The target is a SpoU-type tRNA/rRNA methyltransferase domain-containing protein from Myxococcia, possibly a single domain of it: MPLRPRPDRHVFPTLPRRPIRMVLDGVSYLPNIGTMFRLCDAFRVERLYVCGYDLEPHRRRLLSAAAGTVGWVPWESRPDALGVVRESREAGYTVAAIELAEGSVAPESMRTDAPMCLVIGAERHGVSAEVLSLADQLVEIPSDGFGGSINLTTAAAIVLYAASRGYPLPPDP

The starting design is a 79-residue minibinder: RVNQRVLTRLESFFRVFLSKKEMEIFLREVRENLGSVEKLKELFQRYYDRVMEEFGDELSEDFKKELKEQFEIHMSALS

Modelled complex:
Amino acid sequence: MPLRPRPDRHVFPTLPRRPIRMVLDGVSYLPNIGTMFRLCDAFRVERLYVCGYDLEPHRRRLLSAAAGTVGWVPWESRPDALGVVRESREAGYTVAAIELAEGSVAPESMRTDAPMCLVIGAERHGVSAEVLSLADQLVEIPSDGFGGSINLTTAAAIVLYAASRGYPLPPDP
Amino acid sequence: RVNQRVLTRLESFFRVFLSKKEMEIFLREVRENLGSVEKLKELFQRYYDRVMEEFGDELSEDFKKELKEQFEIHMSALS
Repeated sequence: MPLRPRPDRHVFPTLPRRPIRMVLDGVSYLPNIGTMFRLCDAFRVERLYVCGYDLEPHRRRLLSAAAGTVGWVPWESRPDALGVVRESREAGYTVAAIELAEGSVAPESMRTDAPMCLVIGAERHGVSAEVLSLADQLVEIPSDGFGGSINLTTAAAIVLYAASRGYPLPPDP
Repeated sequence: RVNQRVLTRLESFFRVFLSKKEMEIFLREVRENLGSVEKLKELFQRYYDRVMEEFGDELSEDFKKELKEQFEIHMSALS
């Protein structure tokens, strides 16, 4: 038995979503973008922003990668993440960037006292320097192993799960 | 009146199918019809029919059924 029954499909479009904006900074591998749609559906985030990657020639492949979540997840394509981050800060969102850096916090220690703009960057370059300069907190997944970095969608899933604990959804009708 | 959460999801649905130029036109038409649920439903139905005609042969029958159901659910919830 699931821990929580899924919402009724007929009312789901009217239900609130968590005040989390998920921002992909330069992520270009379509299967990863598709996984991000699934994560944003699963955690009912406010909106997915695909930034710094020209999706125009790949719309059909995006449809395949996002599959059924294409109809449930609010999303948009933007030229860069910096614009989304600036807009979000002006709207009262705090910015959290997923990055290995000094001063980072573990996911369970993120502040969740305001709406969140959560940013993850491309695997090769991480979050852009301009966006990092605007981050209110840096979030790192602690690793005790010797292997390379974990996949960005795995990192996003861990951070989104932790963030979701700070933004509970009201009971469904 | 128009449910804004449902409207946002419908706009995102069409964003997968429409080119950037087509999406700009679509969003303008949405803004022009925000005062009438009936006109919005007519607009969304016209665009839905167009994108399914353009993309339908590329989709499995099961996936087309899922998309149609999702669209109809959103249309019912818009008002």

The site on the target includes a proline-rich stretch from Arg9 to Arg17, a helix bearing Arg59, Arg60 and Leu63, and a segment running from Val70 through Trp72 and Pro74 into a strand at Trp75. The binder faces it mainly with helices 1 and 4. All structures and outcomes here are computed predictions, and none has been measured. Each candidate is a mutation of the incumbent, the best design so far, and is compared with it.

## Histidine 74

What does His74→Arg do in binder helix 4, where the histidine rests against target Pro13 and Trp72 and hydrogen-bonds to the backbone of Gly71? The candidate ranks far lower, and no reliable bound structure emerges. A long, charged side chain may be hard to accommodate between those rings. The starting design remains the incumbent.

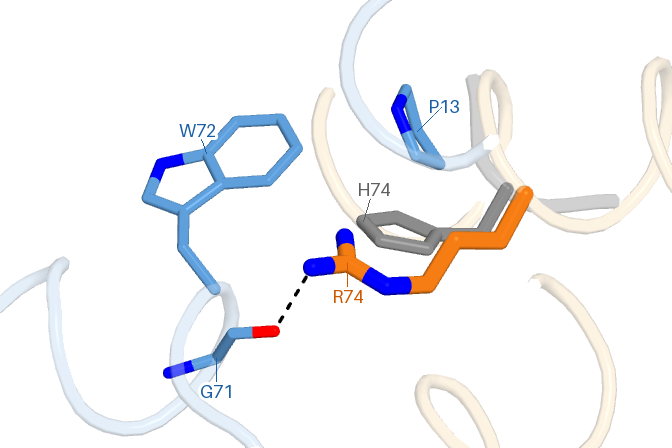
His74→Arg, with the old side chain in gray, the new one in orange, and target Pro13, Gly71 and Trp72 in blue. Here and below, any dashes link polar atoms that lie close in one sampled model; the text goes by what most predictions agree on, which may be fewer bonds.

## Isoleucine 73

Next door, binder Ile73 lies against target Arg9, His10 and Pro13, so how does Ile73→His fare? Predicted binding is far weaker, and the binder's placement becomes uncertain. A flat, polar ring is probably a poor substitute for branched hydrocarbon on this surface. Isoleucine stays.

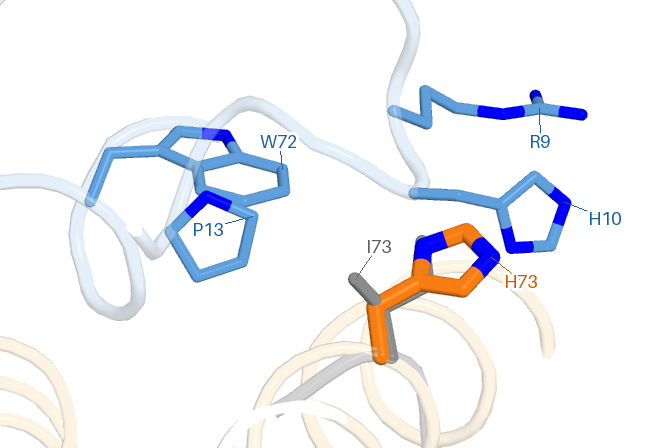
Ile73→His beside target Arg9, His10, Pro13 and Trp72.

## Phenylalanine 17

Phe17, in binder helix 1, touches target Leu63 and hydrogen-bonds through its backbone to Arg59. What follows from Phe17→Leu? The ranking is essentially unchanged, so the incumbent stands. Leucine still meets Leu63, the bond to Arg59 passes to the backbone of binder Leu18, and binder Val16 reaches target Leu62. An aromatic ring seems optional here.

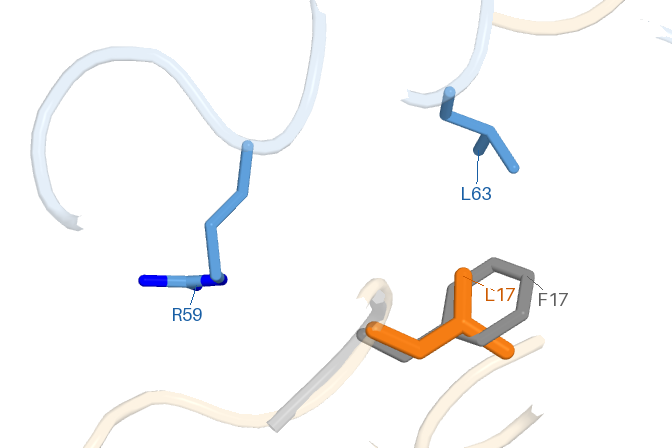
Phe17→Leu with target Arg59 and Leu63.

## Serine 12

Binder Ser12 sits against target Pro74, and both its backbone and its hydroxyl hydrogen-bond to Trp75. How does helix 1 respond to Ser12→Met? This candidate ranks far lower and has no dependable docked arrangement. Methionine lacks the hydroxyl and likely needs more room than this close approach to the strand allows. It is dropped.

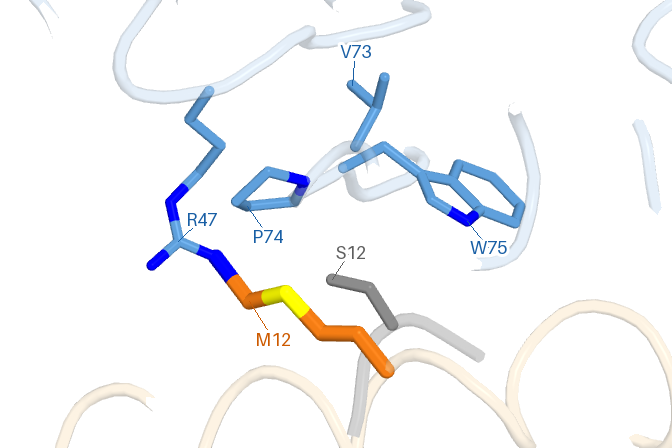
Ser12→Met near target Arg47, Val73, Pro74 and Trp75.

## Arginine 15

What about Arg15→Lys? The binder's arginine hydrogen-bonds to the backbone of target Trp75 and lies along Trp75 and Glu76, close to the similarly charged Arg47. Although the mutation conserves charge, predicted binding is much weaker, and arginine is retained.

Lysine keeps the Trp75 contacts but no longer rests on Glu76. Binder Ser12 also loses its packing with target Pro74, and binder Gln70 its bond to Gly71. Arginine's broad, flat tip may help seat the helix in a way that charge alone cannot.

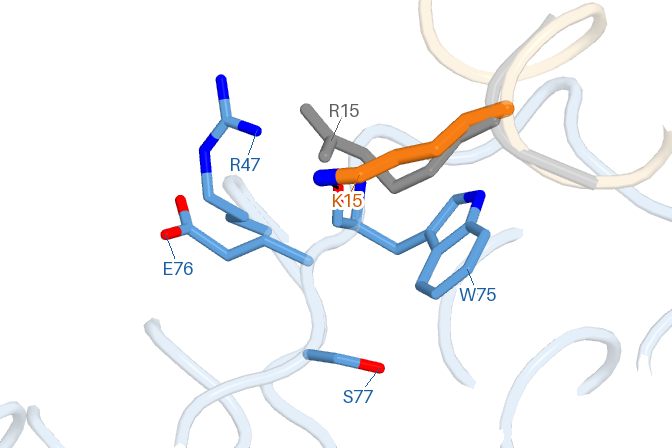
Arg15→Lys with target Arg47, Trp75, Glu76 and Ser77.

## Alanine at 17

What happens when Phe17→Ala trims the binder side chain that meets target Leu63 to a methyl group? The candidate ranks about level with the incumbent and is not adopted.

The backbone bond to Arg59 survives, and binder Phe55 takes up contact with Leu63. Binder Phe13 and Phe71 reach target Trp72, while binder Arg9 loses its backbone bonds to the target and its contact with Pro74. These shifts may offset one another, and again the ring at 17 appears dispensable.

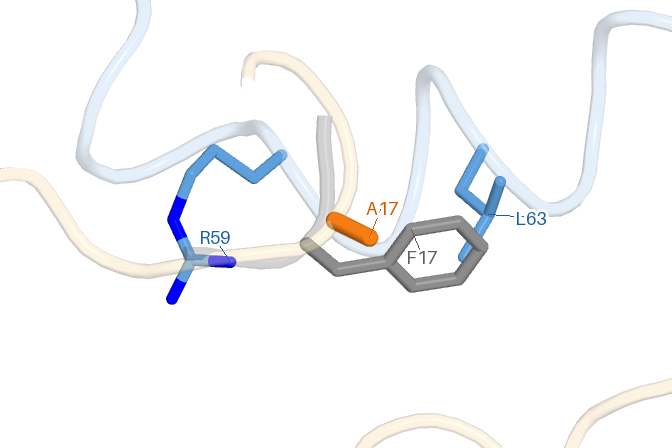
Phe17→Ala alongside target Arg59 and Leu63.

## Threonine 8

Thr8, in binder helix 1, leans on target Pro74. Where does Thr8→Ile leave the design? It ranks higher and becomes the incumbent. Isoleucine keeps the Pro74 contact and binder Val16 now meets target Leu62, although binder Gln70 loses its bond to Gly71. The likely advantage is a similarly branched but wholly nonpolar side chain against the proline ring.

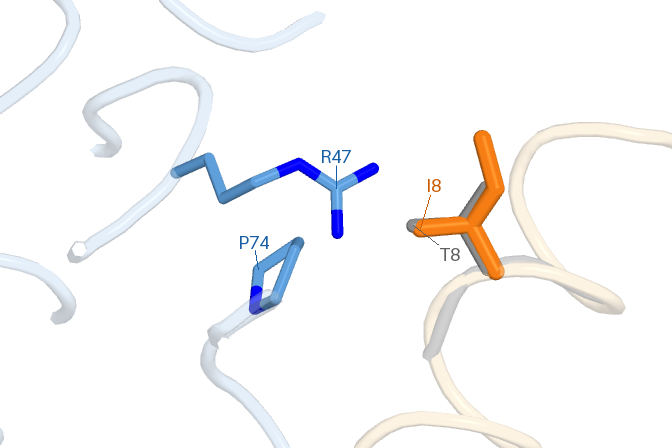
Thr8→Ile next to target Arg47 and Pro74.

## Valine 16

Binder Val16 now touches target Leu62, Leu63 and Val70. What comes of Val16→Met? Predicted binding is stronger, and methionine joins Ile8 in the new incumbent. It holds valine's contacts and extends to target Phe37 and Trp75, while the bond from binder Gln70 to Gly71 returns. A longer, flexible side chain seems to fill this hydrophobic pocket more completely.

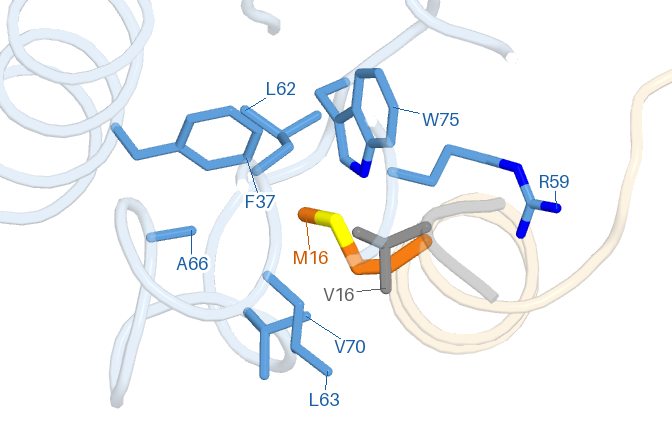
Val16→Met among target Phe37, Leu62, Leu63, Val70 and Trp75.

## Leucine at 12

On this background, what is the effect of Ser12→Leu, at the binder residue that touches target Pro74 and bonds to Trp75? The candidate falls far below the incumbent, with no trustworthy model of the complex. Leucine, like methionine, adds bulk and removes the hydroxyl, so either change could be responsible. Serine stays.

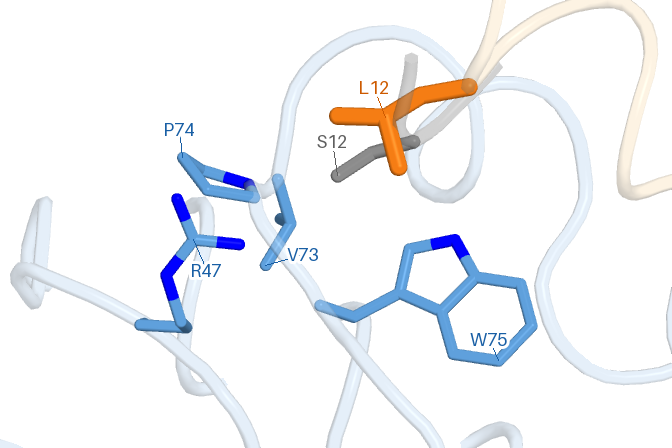
Ser12→Leu with target Arg47, Val73, Pro74 and Trp75.

## Leucine 67

Leu67, in binder helix 4, only grazes target Val70. How is Leu67→Arg received? It ranks much lower, no convincing binding mode is found, and the mutation is discarded. So light a contact hardly explains the drop. The leucine may support the binder's own core, where a charge would be disruptive.

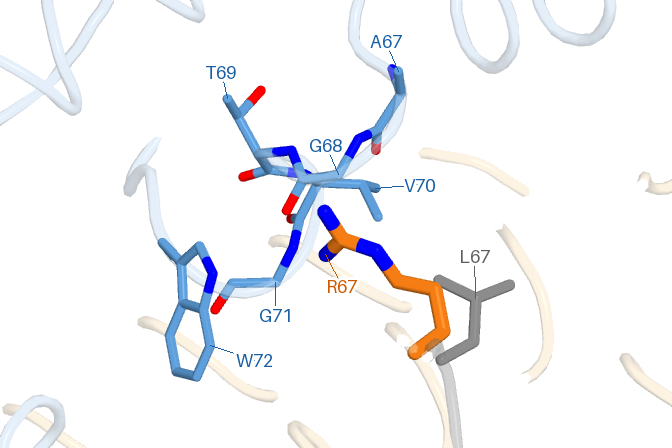
Leu67→Arg, overlaid on the incumbent's pose, near target Ala67, Gly68, Val70 and Trp72.

## Methionine at 8

What does Ile8→Met make of the binder's contact with target Pro74? Predicted binding is weaker, so isoleucine is kept. Methionine leaves the proline and merely brushes target Arg47. Threonine and isoleucine both branch close to the backbone and both meet Pro74, which suggests that shape matters here as well as hydrophobicity.

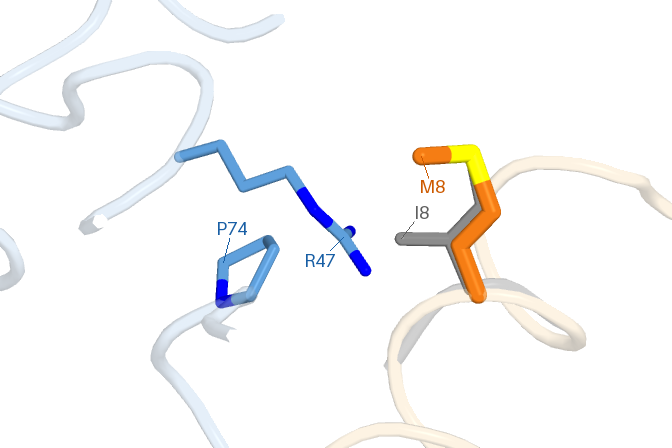
Ile8→Met beside target Arg47 and Pro74.

## Serine 19

Ser19 lies in the binder loop after helix 1, just within reach of target Glu56. How does Ser19→Tyr compare? It ranks lower and is set aside.

Tyrosine does settle against Glu56, and binder Leu10 and Phe13 meet target Trp72. However, binder Arg9 loses its hydrogen bonds to the backbone at Pro13 and Trp72, and binder Gln70 its bond to Gly68. A large ring at the rim may shift the whole binder, costing more than it adds.

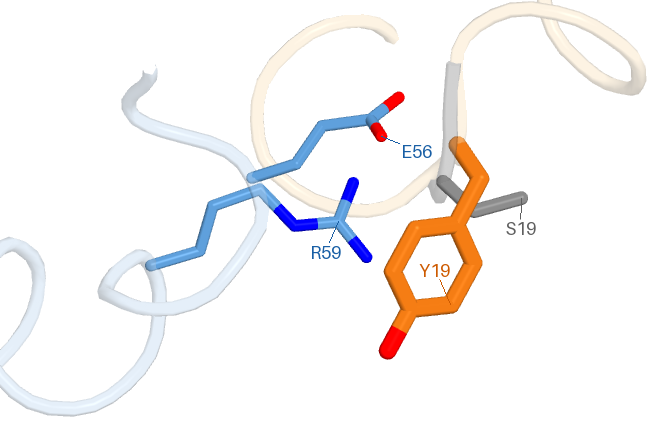
Ser19→Tyr near target Glu56 and Arg59.

## Tyrosine at 15

Binder Arg15 still lies along target Trp75 and Glu76, with Arg47 close by, so what does Arg15→Tyr bring? Predicted binding is far weaker, and the complex cannot be modelled with confidence. Removing the like charge beside Arg47 is evidently not enough. Together with the lysine result, this suggests that the strand favors arginine's particular shape and hydrogen bonding, and arginine stays.

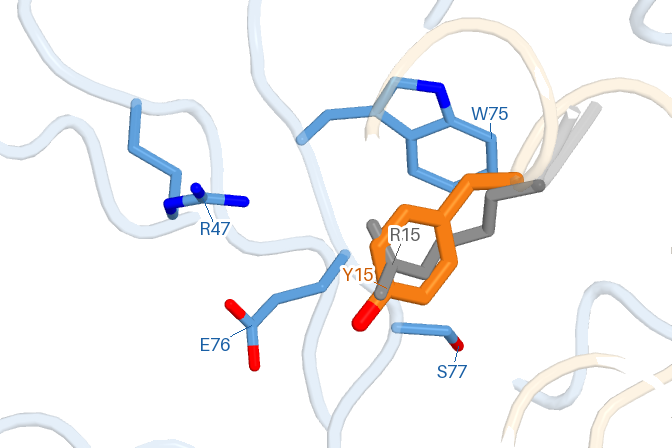
Arg15→Tyr with target Arg47, Trp75, Glu76 and Ser77.

## Arginine 9

The binder's Arg9, in helix 1, touches target Pro13 and hydrogen-bonds to the backbone at Pro13 and Trp72, near the positive charge of target Arg17. What results from Arg9→Leu? The candidate ranks higher and takes over as incumbent, carrying Ile8 and Met16 with it.

Leucine nestles against target Pro13, Trp72, Val73 and Pro74. Binder Arg5 gains packing with Thr14 and binder Phe13 with Val70, though the backbone bond from binder Leu18 to Arg59 goes. Better nonpolar packing and relief from charge repulsion probably outweigh the lost hydrogen bonds.

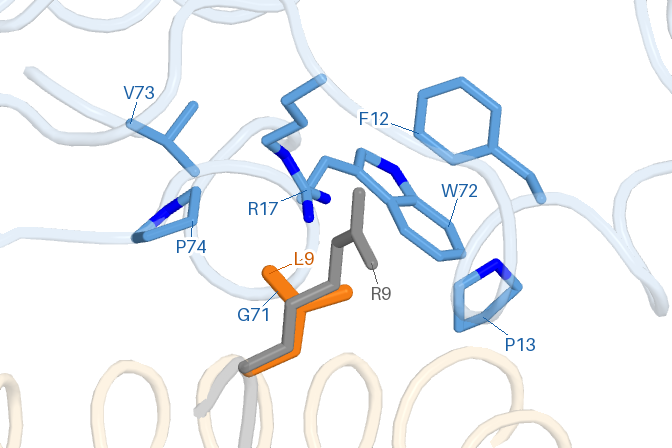
Arg9→Leu amid target Pro13, Arg17, Trp72, Val73 and Pro74.

## Serine at 74

Binder His74 now rests on target Pro13, Gly71 and Trp72, still bonded to the Gly71 backbone. What does His74→Ser change? The ranking barely moves, and histidine remains. Serine only skims Pro13, but binder Leu67 closes in on target Val70 and binder Ile73 on Trp72, perhaps compensating. Arginine's earlier cost may therefore reflect its size or charge more than the loss of histidine, though the backgrounds differ.

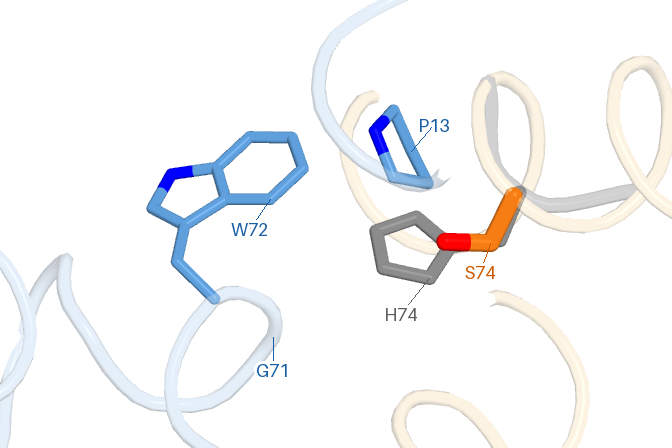
His74→Ser with target Pro13, Gly71 and Trp72.

## Glycine at 67

What of Leu67→Gly, which removes the binder side chain that lightly meets target Val70? The candidate ranks far lower and is rejected. Glycine makes no lasting contact with the target, binder Arg5 loses its packing with Thr14, and binder Glu66 loses its salt bridge to target Arg9. Glycine tends to loosen helices, so this result, like that for arginine, points to a structural role for leucine.

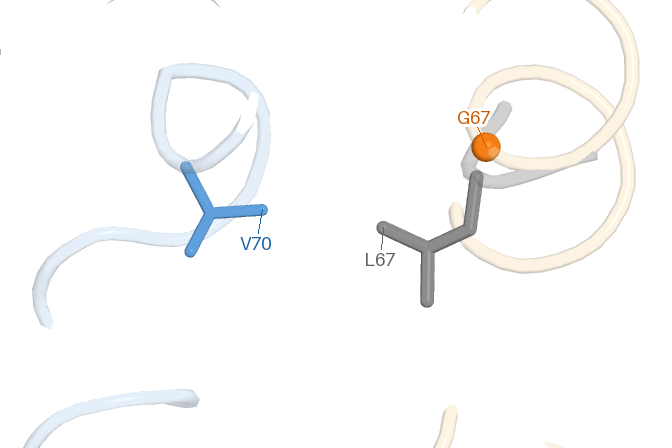
Leu67→Gly opposite target Val70.

## Asparagine at 19

In the incumbent, binder Ser19 makes glancing contact with target Glu56 and Arg59. How does Ser19→Asn perform? Predicted binding is about the same, and the incumbent holds. Asparagine touches the same residues just as lightly, so its amide seems to find nothing useful to do.

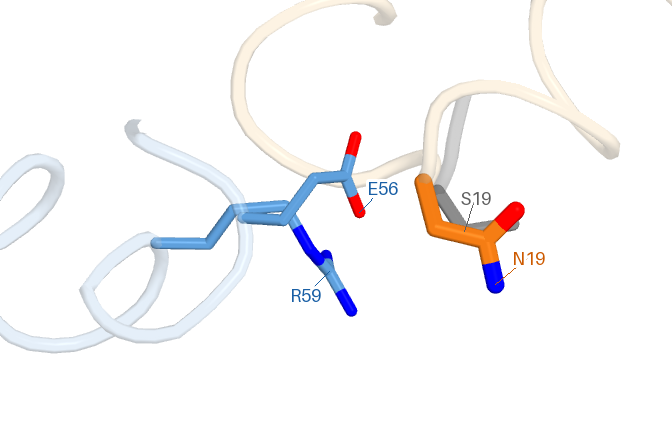
Ser19→Asn beside target Glu56 and Arg59.

## Alanine at 19

And Ser19→Ala, which takes the hydroxyl from that binder residue near target Glu56 and Arg59? It ranks much like the incumbent, which is kept. The faint contacts persist, suggesting that this loop accepts small side chains, polar or not, more readily than a bulky ring.

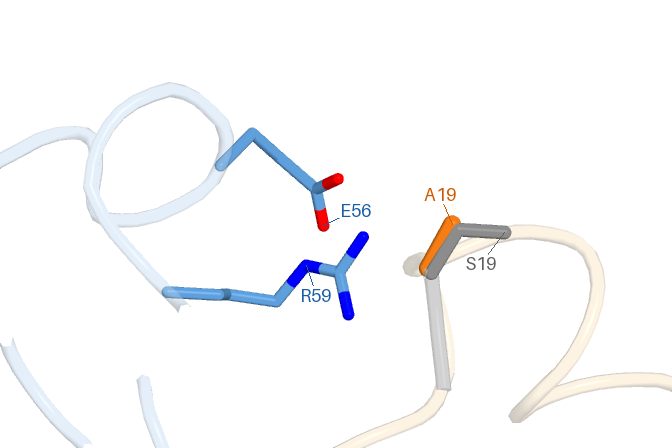
Ser19→Ala with target Glu56 and Arg59.

## What the target wants

The best design overall carries Thr8→Ile/Arg9→Leu/Val16→Met, ranks far higher than the start and has a confidently predicted interface: RVNQRVLILLESFFRMFLSKKEMEIFLREVRENLGSVEKLKELFQRYYDRVMEEFGDELSEDFKKELKEQFEIHMSALS

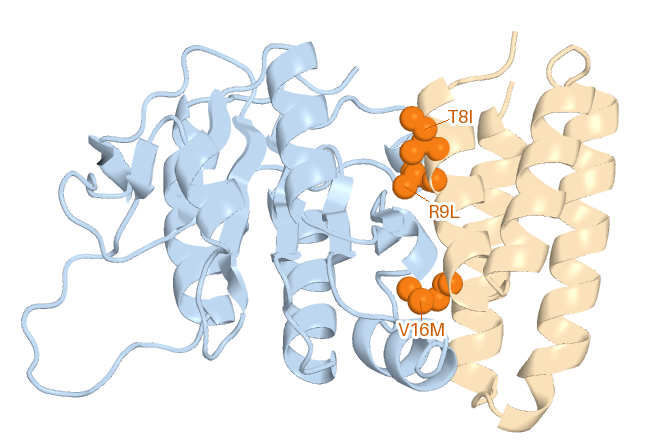
The whole final complex, with the target in pale blue, the binder in pale orange and the side chains that differ from the start as orange spheres.

The predictions favor a nonpolar face on binder helix 1, with each side chain shaped to its spot: branched isoleucine at 8 against target Pro74, leucine at 9 between Pro13 and Trp72, and long methionine at 16 reaching toward Phe37. They also favor keeping the polar contacts with the target's Trp75 strand, through a small serine at binder position 12 and specifically arginine at 15.

On binder helix 4, they favor isoleucine at 73 against target Pro13 and leucine at 67, probably to support the fold. Untested contacts also persist, including salt bridges from binder Glu58 to target Arg60 and from binder Glu66 and Glu69 to target Arg9.

The binder has some freedom at 17, with small residues at 19, and with serine at 74. The predictions argue against methionine at 8, bulk at 12, lysine or tyrosine at 15, tyrosine at 19, arginine or glycine at 67, histidine at 73 and arginine at 74.